Side-chain swaps in a minibinder against a DUF4142 protein

The target was a DUF4142 domain-containing protein from Hyphomonas.

Target sequence: MTKFRLPHEYVMRLNAELRSRNATWIEGEPPEKISRAFVAAASMADLFEMRVAELALAQGGEKVRTLARSLLQERRQQAQRLRSTLKIASLGDVDHFVPYQLDPRREHLFGRLRGTSDKDDFGALFINQQRASHEEAVSIFCYYAVYGENEALRAFARITLPFLERRLDQMAQLA

Starting minibinder: MSLLEQLFSNEFNKNFLKAAKIAIEFLKKNGFDKEEIKSALYQLFGGQLRGFTEEEVDEYLDEKL

This is the structural model for those sequences.
Amino acid sequence: MTKFRLPHEYVMRLNAELRSRNATWIEGEPPEKISRAFVAAASMADLFEMRVAELALAQGGEKVRTLARSLLQERRQQAQRLRSTLKIASLGDVDHFVPYQLDPRREHLFGRLRGTSDKDDFGALFINQQRASHEEAVSIFCYYAVYGENEALRAFARITLPFLERRLDQMAQLA
Amino acid sequence: MSLLEQLFSNEFNKNFLKAAKIAIEFLKKNGFDKEEIKSALYQLFGGQLRGFTEEEVDEYLDEKL
């Protein structure tokens, strides 16, 4: 991968264009739809992380398995916090929008990891997927913590964000 | 349609495709080449892209450029 970084001036101009065209995440949608989308995204991330951590426990080398045990425990706690939050969030029937299966993108990523038999290649791909998933989660949680209208979910996002950021930093160091 | 585009389906991911298309259009108009645009996309959207192989990202970019 090249070391080119887009200069700050262009980042600012592009962000302004994305905002003016309603292309910054799900900006511009009704607040209730944004809240349900956040819950769906957070739930999908939890499901993916737990599936991947379990796979790493089965197929990873010792260093990867040790990391996976810690990640699995942490993500189970995060999923429980979300479930507890949903009891008081007043979003209606959560079964209607909370996923119980990986979406096609996550199935693709999971399948690629599962199909990697070399332990060093497995470990590298696992770390790369963990970094990517935590980058995505931090972005989603930051957005909701700042712009979300459901107070219970906003609190959940704010409480959870430091844990996601610490894991992102850890995965970036290991990559 | 690239494999990458086929695999983004939920509401958050749909906004990524819109944002990525606008970013590519903007960067192309401002004279950046494919490798610069690819690097910029990783800078801007790394969480969505890092899980894919470089070949999968290249396929997507080749369709958009």

All structures and binding outcomes here were computed predictions, which only experiments could confirm.

The first variant put glutamine in place of the binder's Asn15 and alanine in place of Gly51. Asn15 had grazed the target's Ala23, Trp25, Ile26 and Glu27, while the Gly51 backbone had hydrogen-bonded to target Arg112. The pair was inferior by the score, so the starting design remained the incumbent, the best so far. No reliable bound structure emerged to explain why.

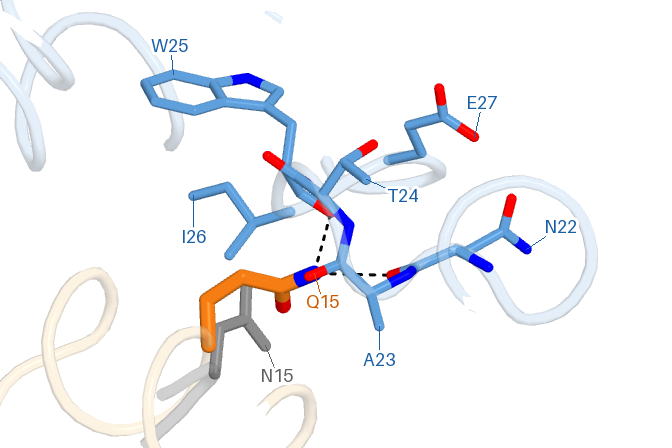
Glutamine in place of Asn15 beside target residues Asn22 to Glu27, with the old side chain gray, the new one orange and the target's residues blue. These views use one predicted model apiece and draw its polar contacts as dashes; the text counts only contacts that most of the models share.

Glutamine in place of Asn15 was next paired with threonine in place of Ser9, a loop residue without steady target contact. This variant was superior by the score and became the incumbent. Gln15 hydrogen-bonded to the backbone of target Asn22 and Trp25 and rested against Ala23 and Trp25, while Thr9 brushed target Pro104. Glutamine's longer reach may have helped, though the same swap had just appeared in a losing pair.

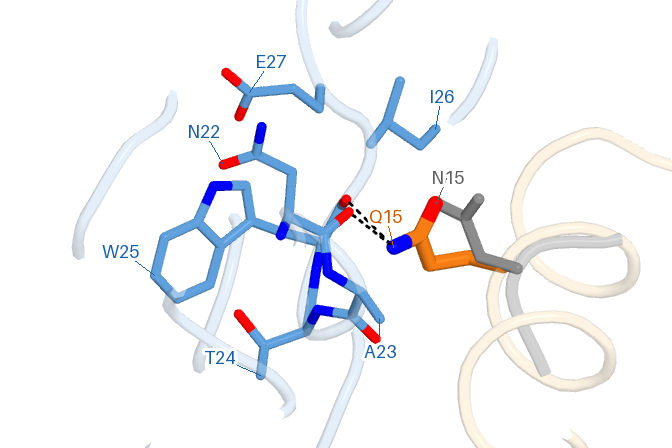
Glutamine in place of Asn15, with the target's Asn22 to Glu27.

Alanine then went in place of Leu7, which lay against target Pro104, Arg105 and His108, and lysine in place of Glu36, which lay against target Phe4. By the score, the result was far inferior, and it could not be placed confidently on the target. Shortening the leucine plausibly removed useful packing, but the charge reversal could also have contributed.

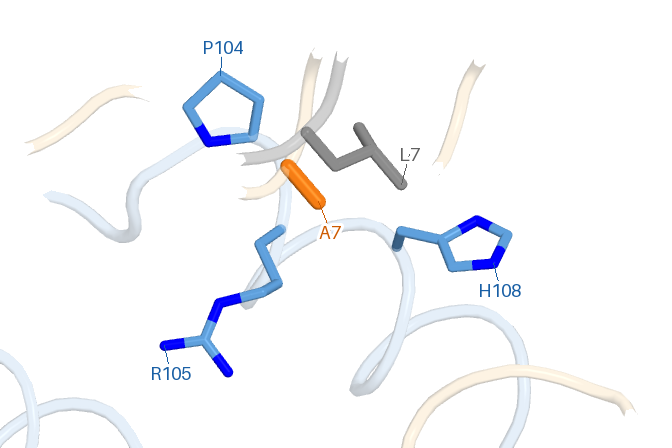
Alanine in place of Leu7, overlaid on the earlier pose near target Pro104, Arg105 and His108.

Another variant had phenylalanine in place of Leu41, which lacked steady target contact, and glutamate in place of Arg50. That arginine had packed along target Arg131, Ala132 and Glu135, forming a salt bridge with Glu135. The variant proved far inferior by the score, with no dependable binding mode. Glu135 may have repelled the new acid, or the phenylalanine may have crowded the binder's own fold.

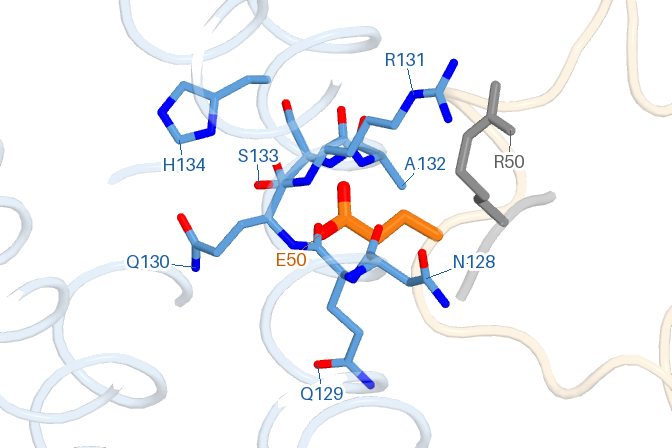
Glutamate in place of Arg50, overlaid on the earlier pose beside target Asn128 to His134.

Glutamate in place of Gln15, the partner of the target's Asn22 and Trp25 backbone, came with aspartate in place of Glu36, beside target Phe4. These swaps were inferior by the score. Asp36 still met Phe4, and Glu15 lay against target Trp25 and Ile26, but the backbone hydrogen bonds were gone, probably because a carboxylate cannot donate them as an amide can. The binder's Lys18 and Ser39 also lost bonds to the target backbone.

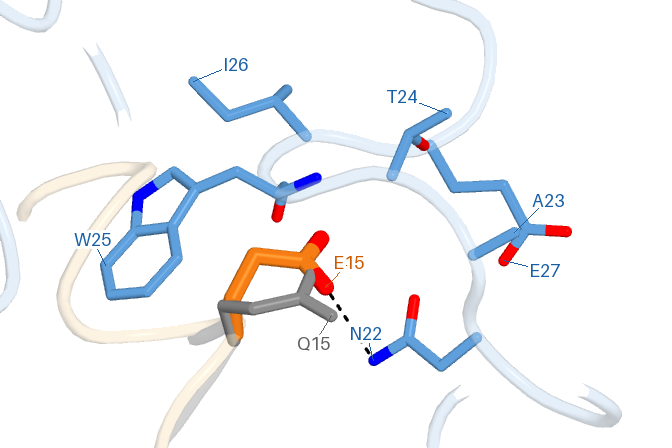
Glutamate in place of Gln15, with target Asn22 to Glu27.

Aspartate in place of Glu36 was also tried with tyrosine in place of Phe52, whose ring leaned on target Arg105 and His108. This combination was far inferior by the score and gave no trustworthy complex. Since Asp36 had preserved its contact before, suspicion fell on the tyrosine's added hydroxyl, although it was never tested alone.

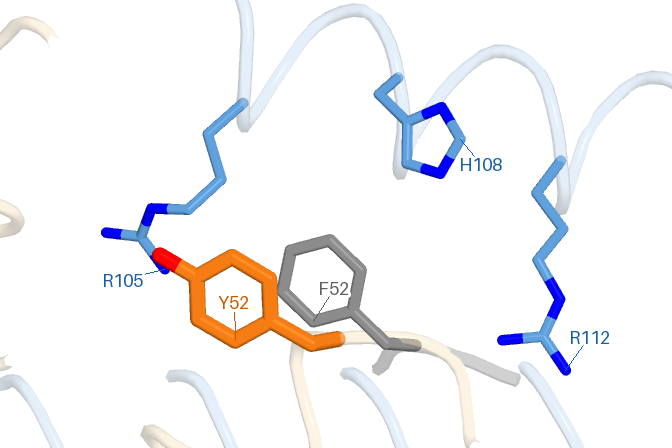
Tyrosine in place of Phe52, overlaid on the earlier pose near target Arg105, His108 and Arg112.

Next came arginine in place of Lys18 and tyrosine in place of Gln43. Lys18 had hydrogen-bonded to the target backbone at Arg21 and Asn22 and touched Ala23; Gln43 had packed against target Arg5 and Leu6 and bonded to the Leu6 backbone. The variant was inferior by the score. Arg18 lay against target Trp25 instead, Tyr43 found no steady partner, and binder Ala40 lost target Leu6. Neither larger side chain seemed to suit the original bonding geometry.

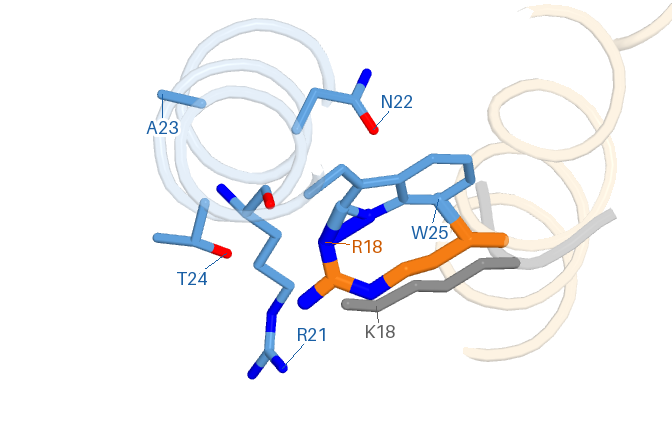
Arginine in place of Lys18, with target Arg21 to Trp25.

Alanine in place of Leu3, which skimmed target His108, accompanied glutamate in place of Phe26, which sat against target Tyr10, Arg13 and Leu14. The score rated this variant inferior. Ala3 made no steady contact, Glu26 kept only Leu14, and binder Asn30 lost its hydrogen bond to Arg13, though some contacts formed elsewhere. Despite its arginine, this target patch appeared to prefer a broad ring to an acid.

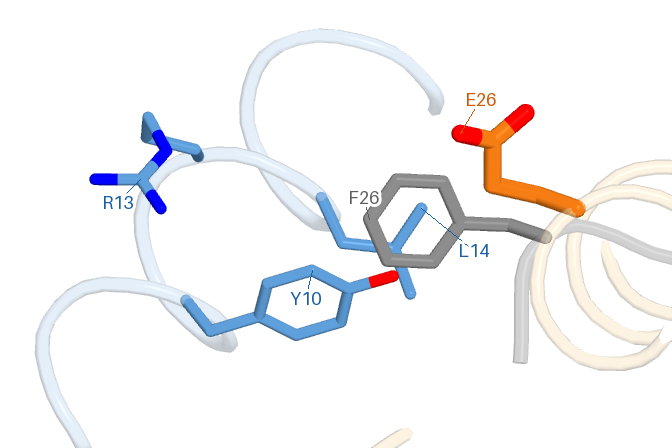
Glutamate in place of Phe26, with target Tyr10, Arg13 and Leu14.

A further variant carried lysine in place of Gln48, lightly touching target Arg105 and Glu136, and asparagine in place of Glu56, hydrogen-bonded to target His108. It was far inferior by the score, and its position on the target was uncertain. Both swaps made the binder more positive, which may have been unwelcome near the target's Arg105 and Arg112.

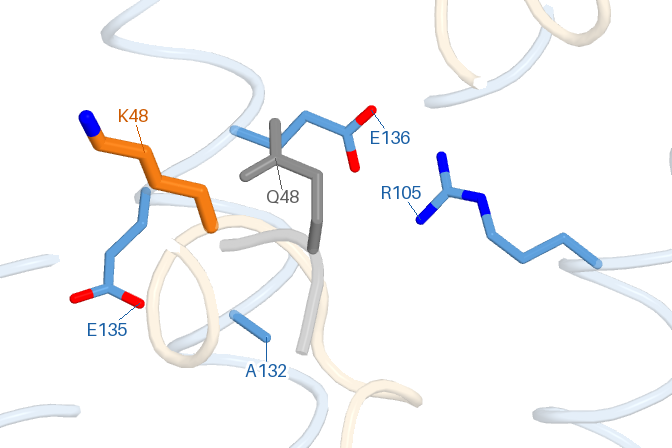
Lysine in place of Gln48, overlaid on the earlier pose near target Arg105, Ala132, Glu135 and Glu136.

Tyrosine was then put in place of Ala19, which just reached target Leu18 and Ala23, and valine in place of Glu36, against target Phe4. The pair came out far inferior by the score, without a reliable bound structure. The tyrosine may have lacked room, and valine, being branched near the backbone, may have weakened its helix.

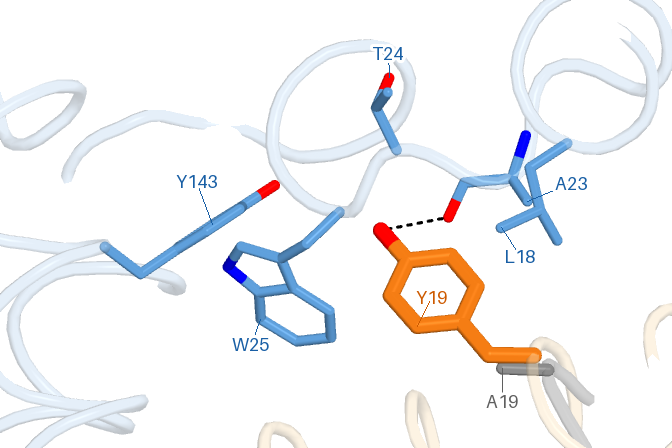
Tyrosine in place of Ala19, with target Leu18, Ala23, Trp25 and Tyr143.

Proline in place of Gly46 was combined with alanine in place of Gly51. Gly46 had brushed target Ala132 and Glu135, and Gly51 had made its backbone bond to target Arg112. Far superior by the score, this variant became the incumbent, retaining Thr9 and Gln15. Pro46 packed against Glu135, while Ala51 kept the Arg112 bond and added packing with target Leu109 and Gln129. Elsewhere, binder Leu44 gained target Leu6 and Leu14, although binder Gly47 and Thr53 lost contacts. Replacing flexible glycines may have steadied this segment. Ala51 had also been in the first, inferior variant, so its value apparently depended on the accompanying swaps.

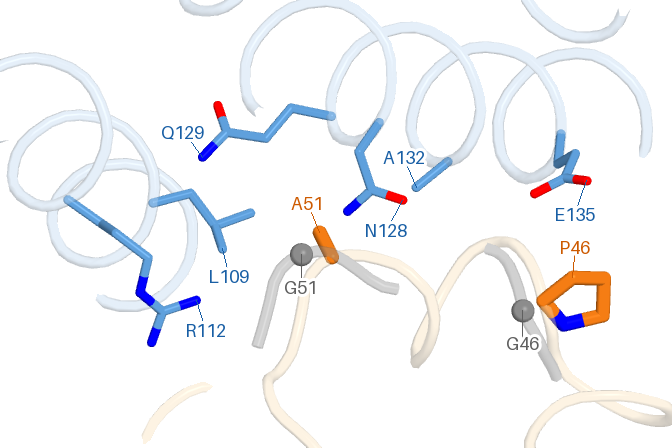
Proline in place of Gly46 and alanine in place of Gly51, with target Leu109, Arg112, Gln129, Ala132 and Glu135.

On that background, tryptophan went in place of Phe26, against target Tyr10, Arg13 and Leu14, and glycine in place of Arg50, which bridged to target Glu135 but lay near the like-charged Arg131. The variant was about level by the score and was not kept. Trp26 held the same partners and added target Glu17; Gly50 retained only a backbone bond to target Asn128. Either the swaps offset each other, or the arginine's salt bridge had brought little net benefit.

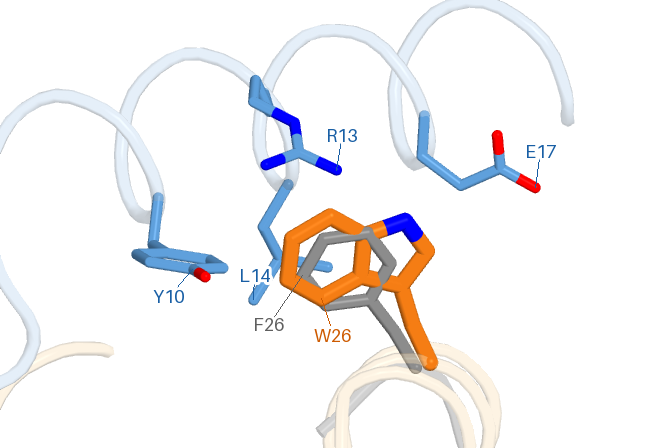
Tryptophan in place of Phe26, with target Tyr10, Arg13, Leu14 and Glu17.

Alanine in place of Asn10, which hydrogen-bonded to the target's Ala37 backbone, was paired with tryptophan in place of Ile22, which nestled against target Leu18 and Arg21. By the score this was far inferior, and no convincing complex emerged. The bulky ring may have pushed the helices apart, although losing the asparagine could also have mattered.

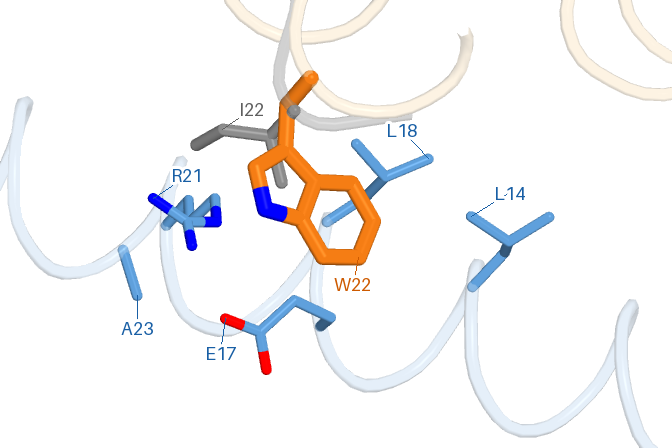
Tryptophan in place of Ile22, with target Leu14, Glu17, Leu18 and Arg21.

The next variant had aspartate in place of Asn13, which grazed target Arg105 and Glu136, and glutamine in place of Glu36, against target Phe4. It was far superior by the score, and both swaps entered the incumbent. Asp13 formed a salt bridge with Arg105 despite the target's nearby acids Asp103 and Glu136, while Gln36 kept the Phe4 packing. The bridge was a plausible cause, but its effect was not separated from removing the charge at position 36.

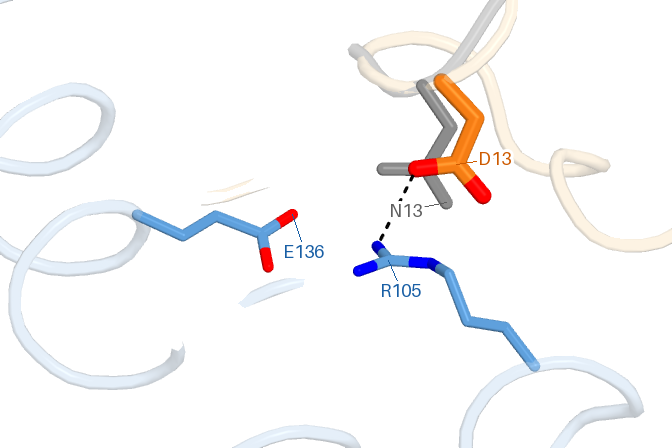
Aspartate in place of Asn13, with target Arg105 and Glu136.

Aspartate in place of Pro46 and tryptophan in place of Arg50 then changed residues that both touched target Glu135, the arginine through a salt bridge. The outcome was far inferior by the score. Asp46 bridged to target Arg131 but sat close to Glu135, Trp50 lay on target Leu125 and Asn128, and binder Leu44 lost target Leu6 and Leu14. Because glycine had been tolerated at position 50, repulsion, lost proline rigidity or tryptophan's bulk seemed likelier causes than the missing arginine.

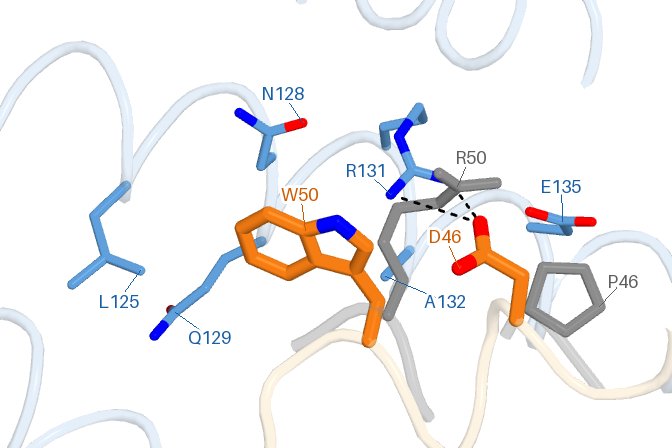
Aspartate in place of Pro46 and tryptophan in place of Arg50, with target Leu125, Asn128, Arg131 and Glu135.

Lysine in place of Gln15, bonded to the target's Asn22 and Trp25 backbone, came with isoleucine in place of Leu44, which touched target Leu6, Val11 and Leu14. The score was essentially unchanged, and the incumbent stayed. Lys15 kept the Asn22 bond and packing on target Ala23 and Trp25, while Ile44 kept only Leu14. Unlike glutamate, lysine could still donate a hydrogen bond, perhaps explaining the tolerance.

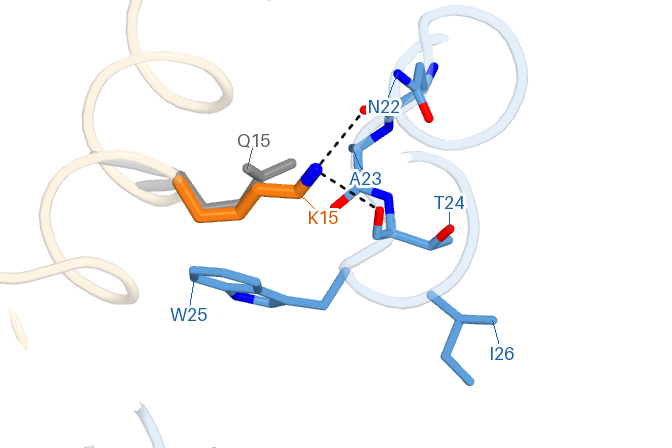
Lysine in place of Gln15, with target Asn22 to Ile26.

Methionine went in place of Asn10, by now only skimming target Asp103 and Arg106, and glutamate in place of Lys18, bonded to the target's Arg21 and Asn22 backbone. The variant was comparable by the score and was set aside. Met10 packed against target Ala40, Met44 and Asp103, whereas Glu18 lost the bonds and merely brushed target Ala23. A gain and a loss may have cancelled.

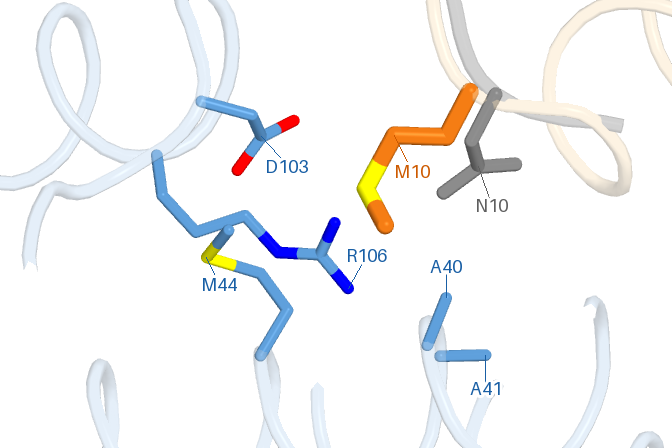
Methionine in place of Asn10, with target Ala40, Met44, Asp103 and Arg106.

Serine in place of Asp33, which had no steady target partner, was tried with methionine in place of Leu44, against target Leu6, Val11 and Leu14. This variant roughly tied by the score, leaving the incumbent in place. Ser33 likewise found no partner, Met44 held only Leu14, and binder Gln43 moved its hydrogen bond from the target's Leu6 backbone to that of Phe4. The region seemed able to absorb modest rearrangement.

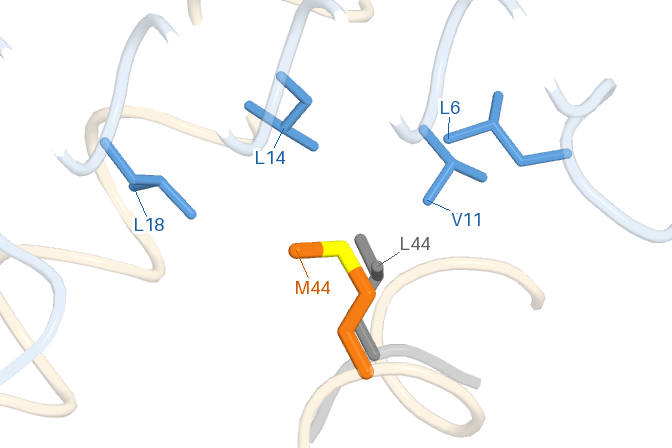
Methionine in place of Leu44, with target Leu6, Val11, Leu14 and Leu18.

The best design overall carried Thr9, Asp13, Gln15, Gln36, Pro46 and Ala51. It was far superior to the start by the score, with a confidently predicted interface.

Final minibinder: MSLLEQLFTNEFDKQFLKAAKIAIEFLKKNGFDKEQIKSALYQLFPGQLRAFTEEEVDEYLDEKL

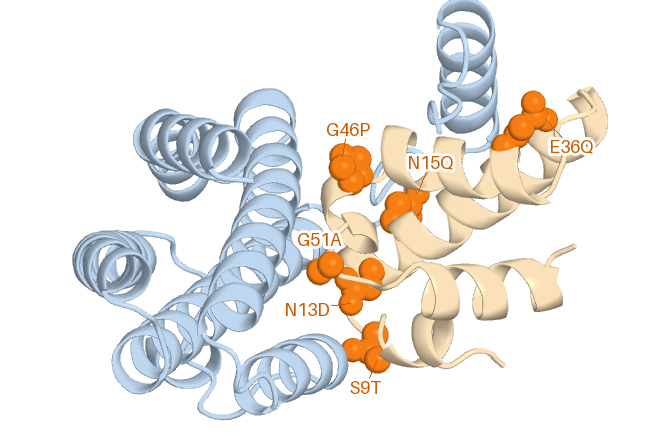
The whole final complex, with the target pale blue, the binder pale orange and the side chains that differ from the start as orange spheres.

The predictions favored a binder with broad nonpolar packing. Its Leu7, Phe8 and Phe52 gathered around target Arg105, Ile22 met target Leu18, an aromatic ring at position 26 covered target Tyr10, Arg13 and Leu14, and leucine, isoleucine or methionine at position 44 reached Leu14. Binder Phe12, near target Trp25 and Phe38, and binder Phe32, near target Phe4 and Leu6, also packed widely but were never varied.

Among polar contacts, the predictions favored hydrogen-bond donors facing the target backbone at binder positions 15, 43 and, less strictly, 18, along with aspartate at 13 facing target Arg105, paired with glutamine at 36. They also favored proline at 46 together with alanine at 51. They disfavored variants with large rings at binder positions 19, 22, 41, 43 or 50, tyrosine at 52, alanine at 7, acids at 15 or 26 or beside target Glu135, and a more positive charge at 48 and 56. Because the swaps came in pairs, each single-position preference remained an inference.